Side-chain replacements in a nanobody against an actinomycete histidine kinase

The target is a histidine kinase from Actinomycetes, possibly a single domain of it: MTVSARSALPEVDGALSADLVTVVGNLVDNAFDAVGAGASPAWVEVEVTAEGGDVLVTVRDSGPGIEPALAREVFAQGYTTKAEHHGLGLALIHLVCTRRGGAVSVDGSTFTARLPRSTAPAVAR

The starting binder is a nanobody (VHH): QVQLQESGGGLVQAGGSLRLSCAASGSSSSISVAGWYRQAPGKQREFVAISIVEGELYAGSVKGRFTISRDNAKNTVYLQMNSLEPEDTAVYYCNVYIRGRVYWGQGTQVTVSA

Here is the predicted structure of the unmutated complex.
Amino acid sequence: MTVSARSALPEVDGALSADLVTVVGNLVDNAFDAVGAGASPAWVEVEVTAEGGDVLVTVRDSGPGIEPALAREVFAQGYTTKAEHHGLGLALIHLVCTRRGGAVSVDGSTFTARLPRSTAPAVAR
Amino acid sequence: QVQLQESGGGLVQAGGSLRLSCAASGSSSSISVAGWYRQAPGKQREFVAISIVEGELYAGSVKGRFTISRDNAKNTVYLQMNSLEPEDTAVYYCNVYIRGRVYWGQGTQVTVSA
């Protein structure tokens, strides 16, 4: 199995860096599970970059991917199927990204997470 | 229960080298992601390096000087630190990601004297 990784990050605070490990760890574990299902050849690609005020994490794999009909459901809390239960990390990624004002999505076998470097949405007060 | 034991810190002169170790015990599952972070006095904790199964990511300030590695048979992650500078002085923390959970070490002090 081939794994490639690239990073072009500015300095980030400790909270963002911890969120990055959680997001990267969960996306990579999900990708390894997907390719471990017998895909050949097996590969995983990870990219972590800065885009404006955001950090962008992209993880692609050679696995079968997510059917479009399930793309929203795999991020929902309370998702209960046994195979998708192993993917509970996707719900955690969604939580981490959205609490920072970002997002996560999937298209086929490509997962993209956006983590704002600032967690303070415009709060009056 | 998973337990992390960090070692290898200490005092070193600028230009010197240190090797940090972080051993995970209490789990038969492999480490999926492992990382090293550091926190200098008065600063926020910053990412240093992340190891993914066959790939690595480094902070720009340490690229080319630091190397993260893993021994999955021993459930241990390492940070080889070369060409150390006083600005590398910090408490270094490891973390490991095992089966959907992140575990943190207690930290080890690295002090680089001029």
């Amino acid at each position: 199995m081939t794994v490639s990784a690239r990073s072009a990050l500015p300095e980030v605070d400790g909270a963002l860096s911890a969120d990055l490990v959680t997001v990267v760890g969960n996306l990579v574990d999900n990708a390894f599970d997907a390719v471990g299902a017998g895909a050949s050849p097996a590969w995983v690609e990870v990219e972590v970059t800065a885009e404006g005020g955001d950090v962008l994490v992209t993880v692609r794999d050679s696995g079968p991917g997510i059917e479009p009909a399930l793309a929203r459901e795999v991020f929902a809390q309370g998702y209960t199927t046994k195979a998708e239960h192993h993917g509970l990390g996707l719900a955690l990624i969604h939580l981490v990204c959205t609490r920072r004002g970002g997002a996560v999505s999937v298209d086929g076998s490509t997962f993209t997470a956006r983590l704002p470097r600032s967690t303070a949405p415009a709060v009056a007060r | 229960q998973v337990q992390l034991q960090e070692s290898g810190g200490g005092l070193v002169q600028a230009g010197g080298s240190l090797r940090l170790s972080c051993a995970a015990s209490g789990s038969s599952s492999s480490i999926s992601v492992a990382g090293w972070y550091r926190q200098a006095p008065g600063k926020q904790r910053e990412f240093v390096a992340i190891s993914i199964v066959e790939g690595e990511l480094y902070a720009g300030s340490v690229k080319g000087r630091f190397t993260i590695s893993r021994d999955n048979a021993k459930n241990t992650v390492y940070l080889q630190m070369n060409s150390l500078e006083p600005e590398d002085t910090a408490v270094y923390y490891c973390n490991v990601y095992i089966r959907g959970r992140v575990y943190w070490g207690q930290g080890t002090q690295v002090t680089v004297s001029a």

The site combines a helical face of the target, running from G14 to D33, with the strand V3 to S7, the loop between them, and the strand residues V46 and V48. Numbering is sequential along each chain, with no antibody scheme. All structures are computed, and changes in binding reflect how a structure prediction model scores each variant's interface, not measurements. The starting nanobody, our first working design, has no reliably modelled position on the target.

Trial 1, V33G in CDR1, lowers predicted affinity. Neither version is placed with confidence, so contacts cannot explain the cost of removing this side chain.

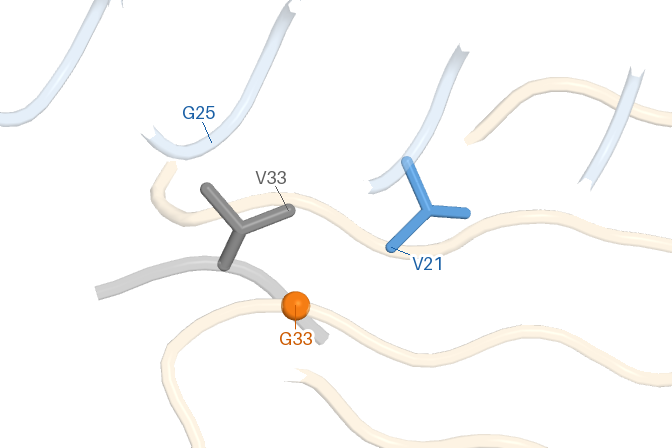
V33G near target V21 and G25, with the old side chain gray, the new one orange and target residues blue. These views use one predicted model apiece and draw its polar contacts as dashes; the description keeps to bonds found in a majority of the models.

Trial 2, V102S in CDR3, is inferior by the score. A hydrophobic side chain becomes small and polar, but again there is no dependable interface to inspect.

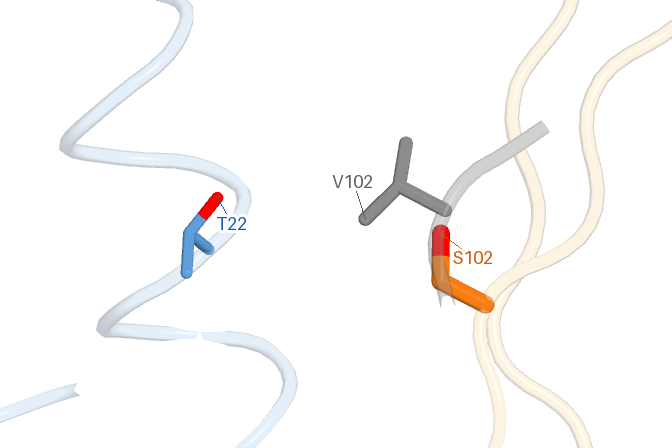
V102S near target T22.

With G55V in CDR2, trial 3 is more likely to bind, by the model. The nanobody now takes a defined position, its new valine against target A5 and R6. Valine may help by covering that strand, by stiffening CDR2, or both. G55V enters the working design.

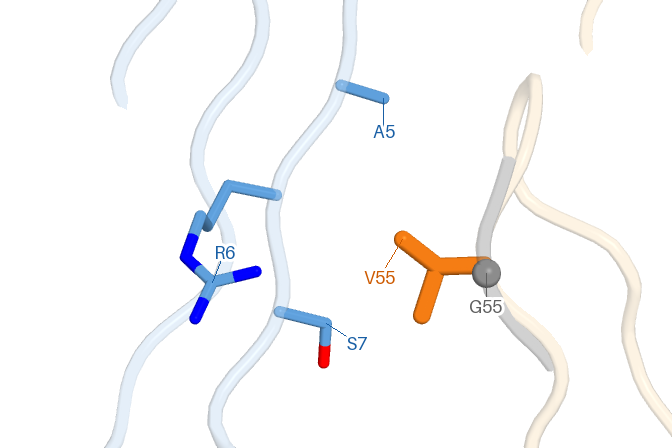
G55V with target A5, R6 and S7, the old binder laid onto the new pose.

Trial 4, V55T, leaves predicted affinity essentially unchanged. Threonine, similar in shape to valine, keeps the contact with target A5 and trades the one with R6 for a hydrogen bond to S7. The exchange seems even, and valine stays.

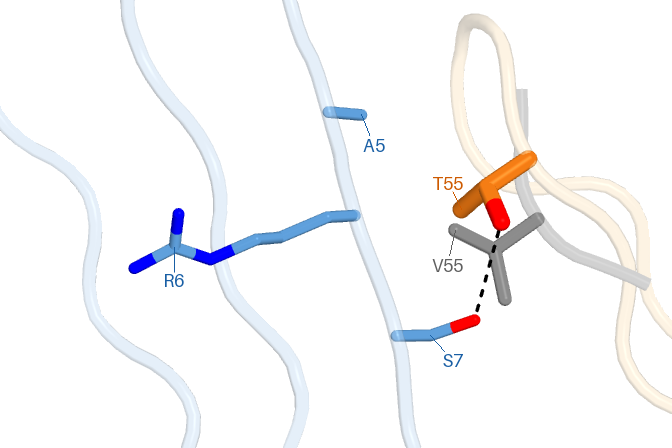
V55T beside target A5, R6 and S7.

In trial 5, Y97L in CDR3 gives much lower predicted affinity. The tyrosine lies against target G25, N26 and D29, hydrogen bonding to N26 and to the backbone of G25 and N26. Leucine has neither the flat ring nor the hydroxyl, and the model can no longer place the nanobody reliably.

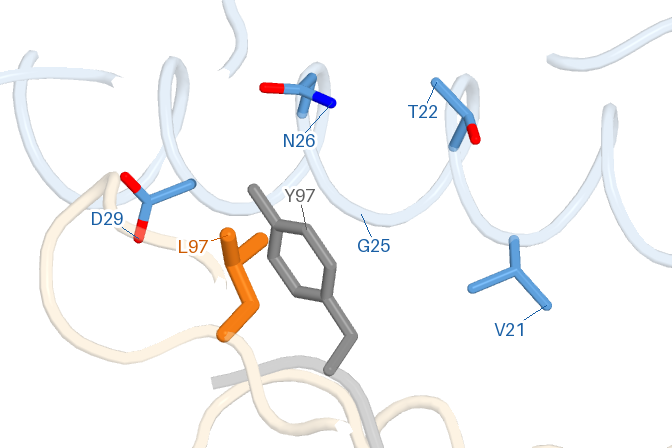
Y97L with target V21, T22, G25, N26 and D29.

Trial 6, S32Y in CDR1, is superior by the score. Serine only grazes target V28, whereas tyrosine rests against both V28 and F32, and binder V53 gains contact with target V46. The ring probably covers hydrophobic surface that serine cannot reach. S32Y joins G55V in the working design.

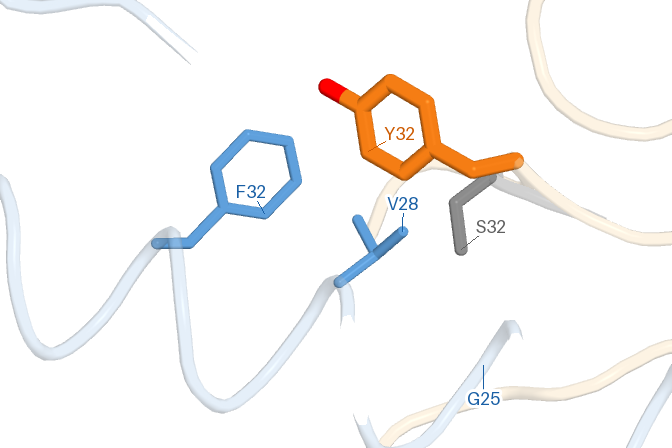
S32Y near target G25, V28 and F32.

Trial 7, Y32G/I50Y, is far less likely to bind, by the model, and its placement becomes uncertain. Glycine removes the ring that meets target V28 and F32, while tyrosine may crowd the spot where I50 of CDR2 meets target S17 and V21. Either could be responsible.

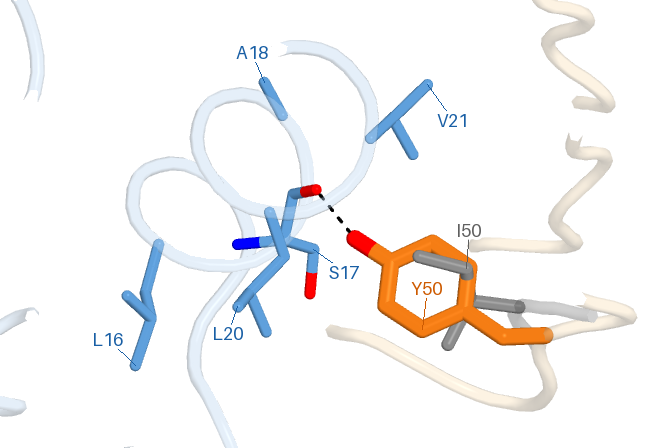
I50Y with target L16, S17, A18, L20 and V21.

For V53N/Y97N, trial 8, predicted affinity is much lower. In the working design, V53 of CDR2 sits among target V3, A5 and V46, a nonpolar setting that should suit asparagine poorly, and Y97 hydrogen bonds to target N26 and D29. The variant has no convincing binding mode, and the two effects cannot be separated.

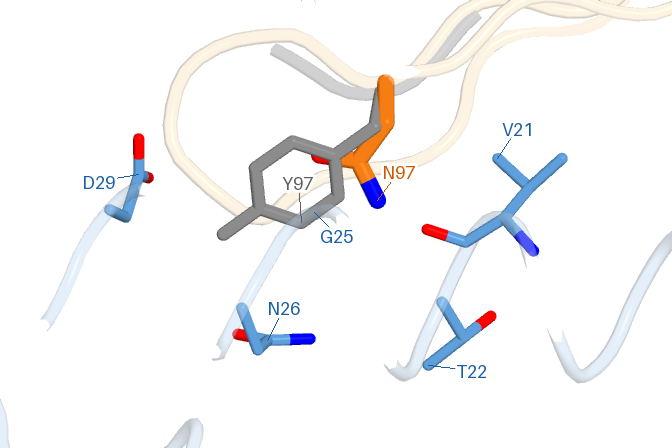
Y97N with target V21, T22, G25, N26 and D29, the variant laid onto the earlier design's pose.

Trial 9, V102T, is inferior by the score. Valine covers target V21 and T22, but threonine just brushes V21. Binder Y97 gains a hydrogen bond to the target G25 backbone, yet binder I52 and V53 lose target V48 and V46, suggesting that the whole nanobody shifts a little.

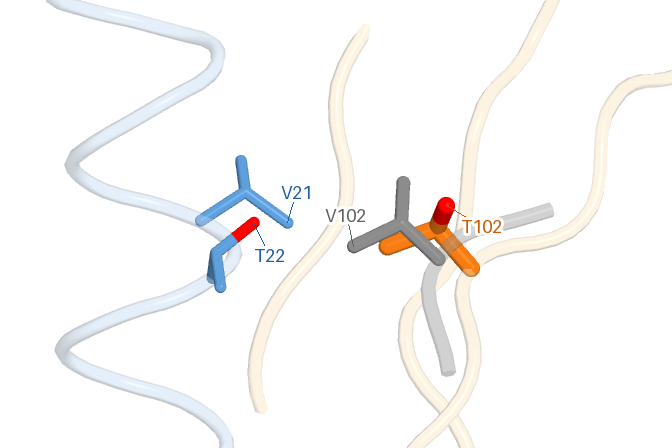
V102T beside target V21 and T22.

Y97K, in trial 10, sharply lowers predicted affinity. No trustworthy arrangement of the complex remains. Lysine could in principle pair with target D29, but charge apparently cannot substitute for a ring lying over target G25, where the absence of a side chain exposes the helix backbone.

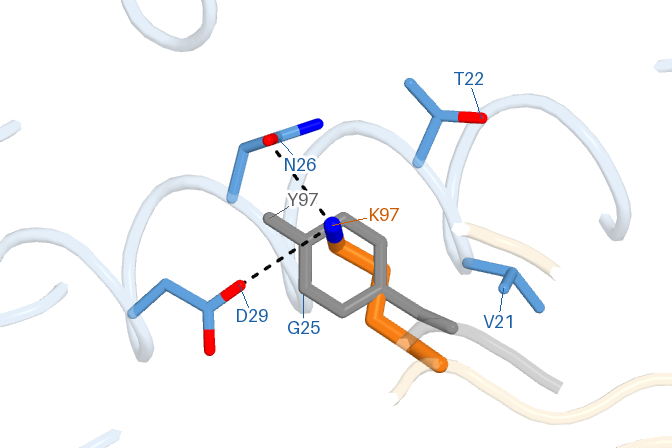
Y97K with target V21, T22, G25, N26 and D29.

Trial 11, V55R, is less likely to bind, by the model. Valine at this stage touches target A5, R6 and S7; arginine keeps only A5, adding a hydrogen bond to its backbone. Binder Y32 gains a hydrogen bond to target D29, while binder I50 loses target S17. A long, positive side chain may fit poorly beside target R6.

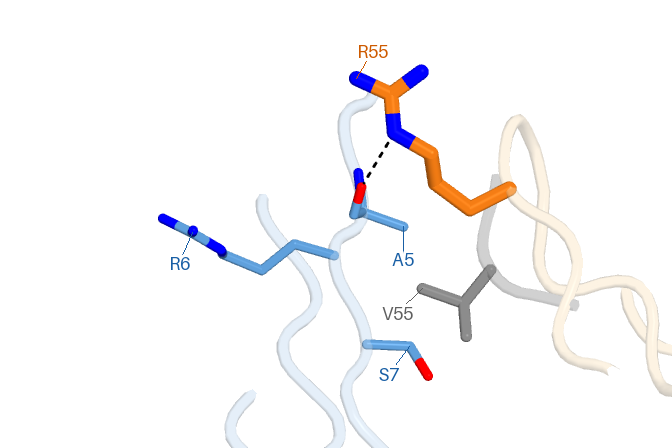
V55R beside target A5, R6 and S7.

Trial 12 combines Y32L/V102T, and predicted affinity is lower. Leucine touches target D29 and F32 instead of V28 and F32, and threonine keeps T22 but not V21. The binder also gains contacts with target S7 and A18, loses one with D13, and rearranges around S17. Since V102T alone is already unfavorable here, leucine's share is unclear.

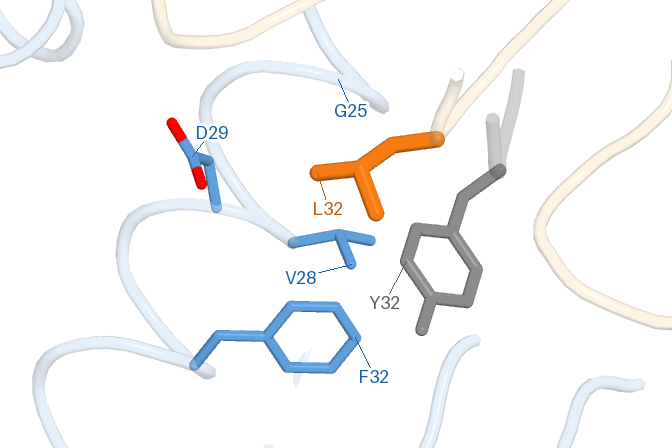
Y32L near target G25, V28, D29 and F32.

Trial 13, V102D, is far inferior by the score. Aspartate loses target T22 and scarcely reaches V21, while binder Y37, F47 and I52 lose packing against target S17, D13 and V48, respectively. A charge is probably costly to bury beside the hydrophobic V21.

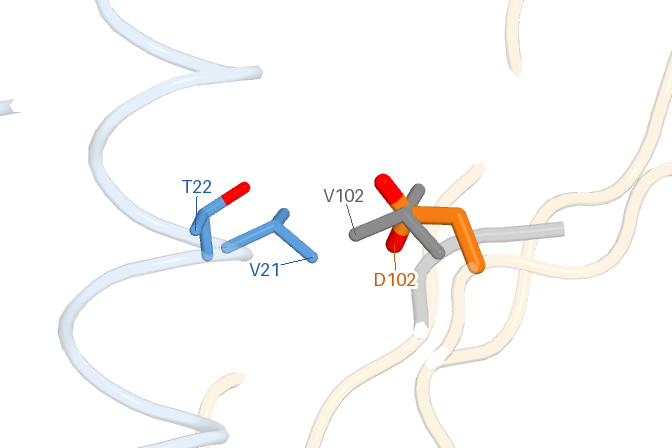
V102D beside target V21 and T22.

With V96A/Y97L, trial 14 has much lower predicted affinity. Binder residue 96 only skims target V21 in either form. Leucine at 97 retains target G25 but gives up N26 and D29, hydrogen bonds included, and binder Y32 and V53 lose target V28 and V46. Trial 5 suggests that Y97L could be enough to explain this.

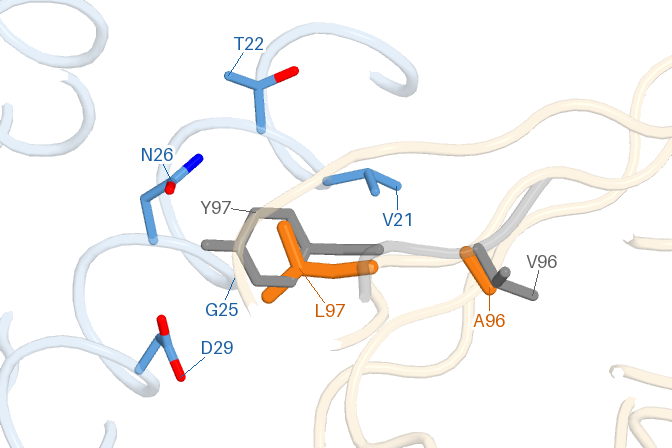
V96A/Y97L with target V21, T22, G25, N26 and D29.

With E54T/L57D in CDR2, trial 15 has much higher predicted affinity. Where glutamate leans on target S4, threonine hydrogen bonds to the A5 backbone. Aspartate keeps leucine's contact with target L9 and adds hydrogen bonds to S7 and the L9 backbone. Binder V33, F47 and V53 pick up target G25, L9 and V28, while binder F47, I50 and I52 release D13, S17 and V24. Short polar residues seem to suit the accessible backbone of this strand and loop, though neither replacement is tested alone. Both enter the working design.

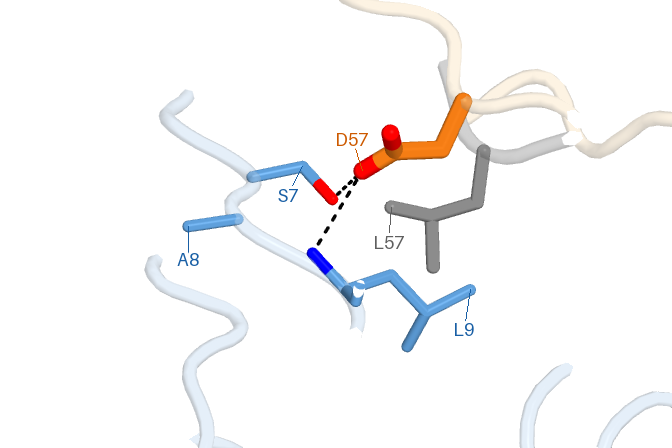
L57D beside target S7, A8 and L9.

Trial 16 applies V102T to this working design, and predicted affinity is about level. Threonine holds target T22 without V21; binder N95 also loses V21, and binder Y37 gains a hydrogen bond to the target S17 backbone. The revised CDR2 may make the interface more tolerant than in trial 9. Valine is retained.

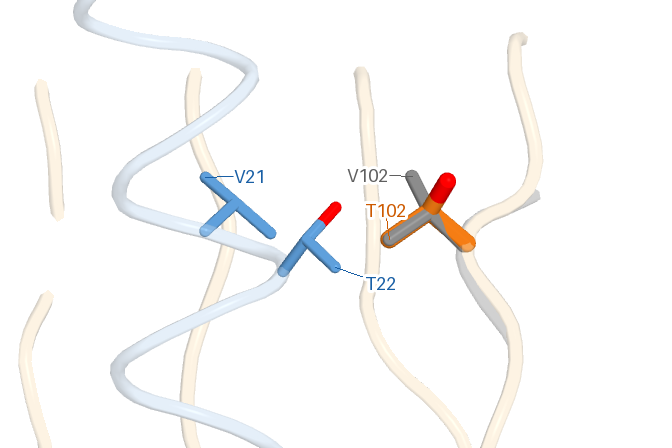
V102T with target V21 and T22.

The best design overall carries S32Y/E54T/G55V/L57D, with a confidently modelled interface and far higher predicted affinity than the start: QVQLQESGGGLVQAGGSLRLSCAASGSSSSIYVAGWYRQAPGKQREFVAISIVTVEDYAGSVKGRFTISRDNAKNTVYLQMNSLEPEDTAVYYCNVYIRGRVYWGQGTQVTVSA

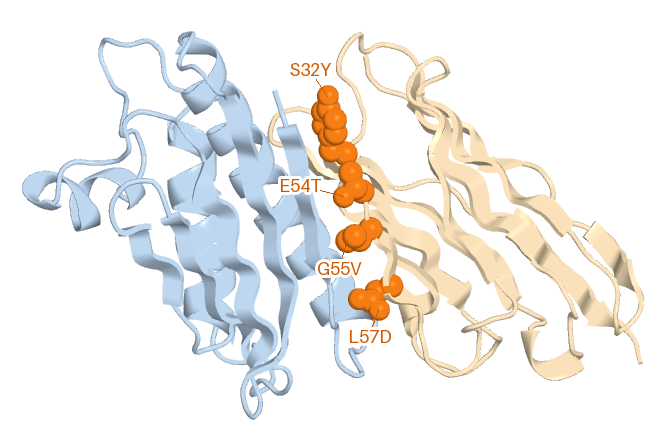
The whole final complex, with the target pale blue, the binder pale orange and the side chains of S32Y/E54T/G55V/L57D as orange spheres.

Along the target's helix, the predictions favor aromatic and hydrophobic side chains. Binder position 97 calls for tyrosine, lying over target G25 and hydrogen bonding to N26 and D29. Tyrosine at 32 reaches target F32, and valine at 102 covers V21 and T22. In the final model, binder V33, I50 and N95 also surround target V21, R99 forms salt bridges with target D29 and D33, and framework Y37, F47 and W104 meet the start of the helix and the preceding loop, though most of these positions are never varied.

Along the target's strand and loop, the predictions favor compact CDR2 residues: valine or threonine at 55, and threonine at 54 together with aspartate at 57 to hydrogen bond to the backbone, while I52 and V53 supply nonpolar contacts. They argue against leucine or lysine at 97, glycine at 33, glycine or arginine at 55, and serine or especially aspartate at 102, where threonine is tolerated only alongside E54T/L57D.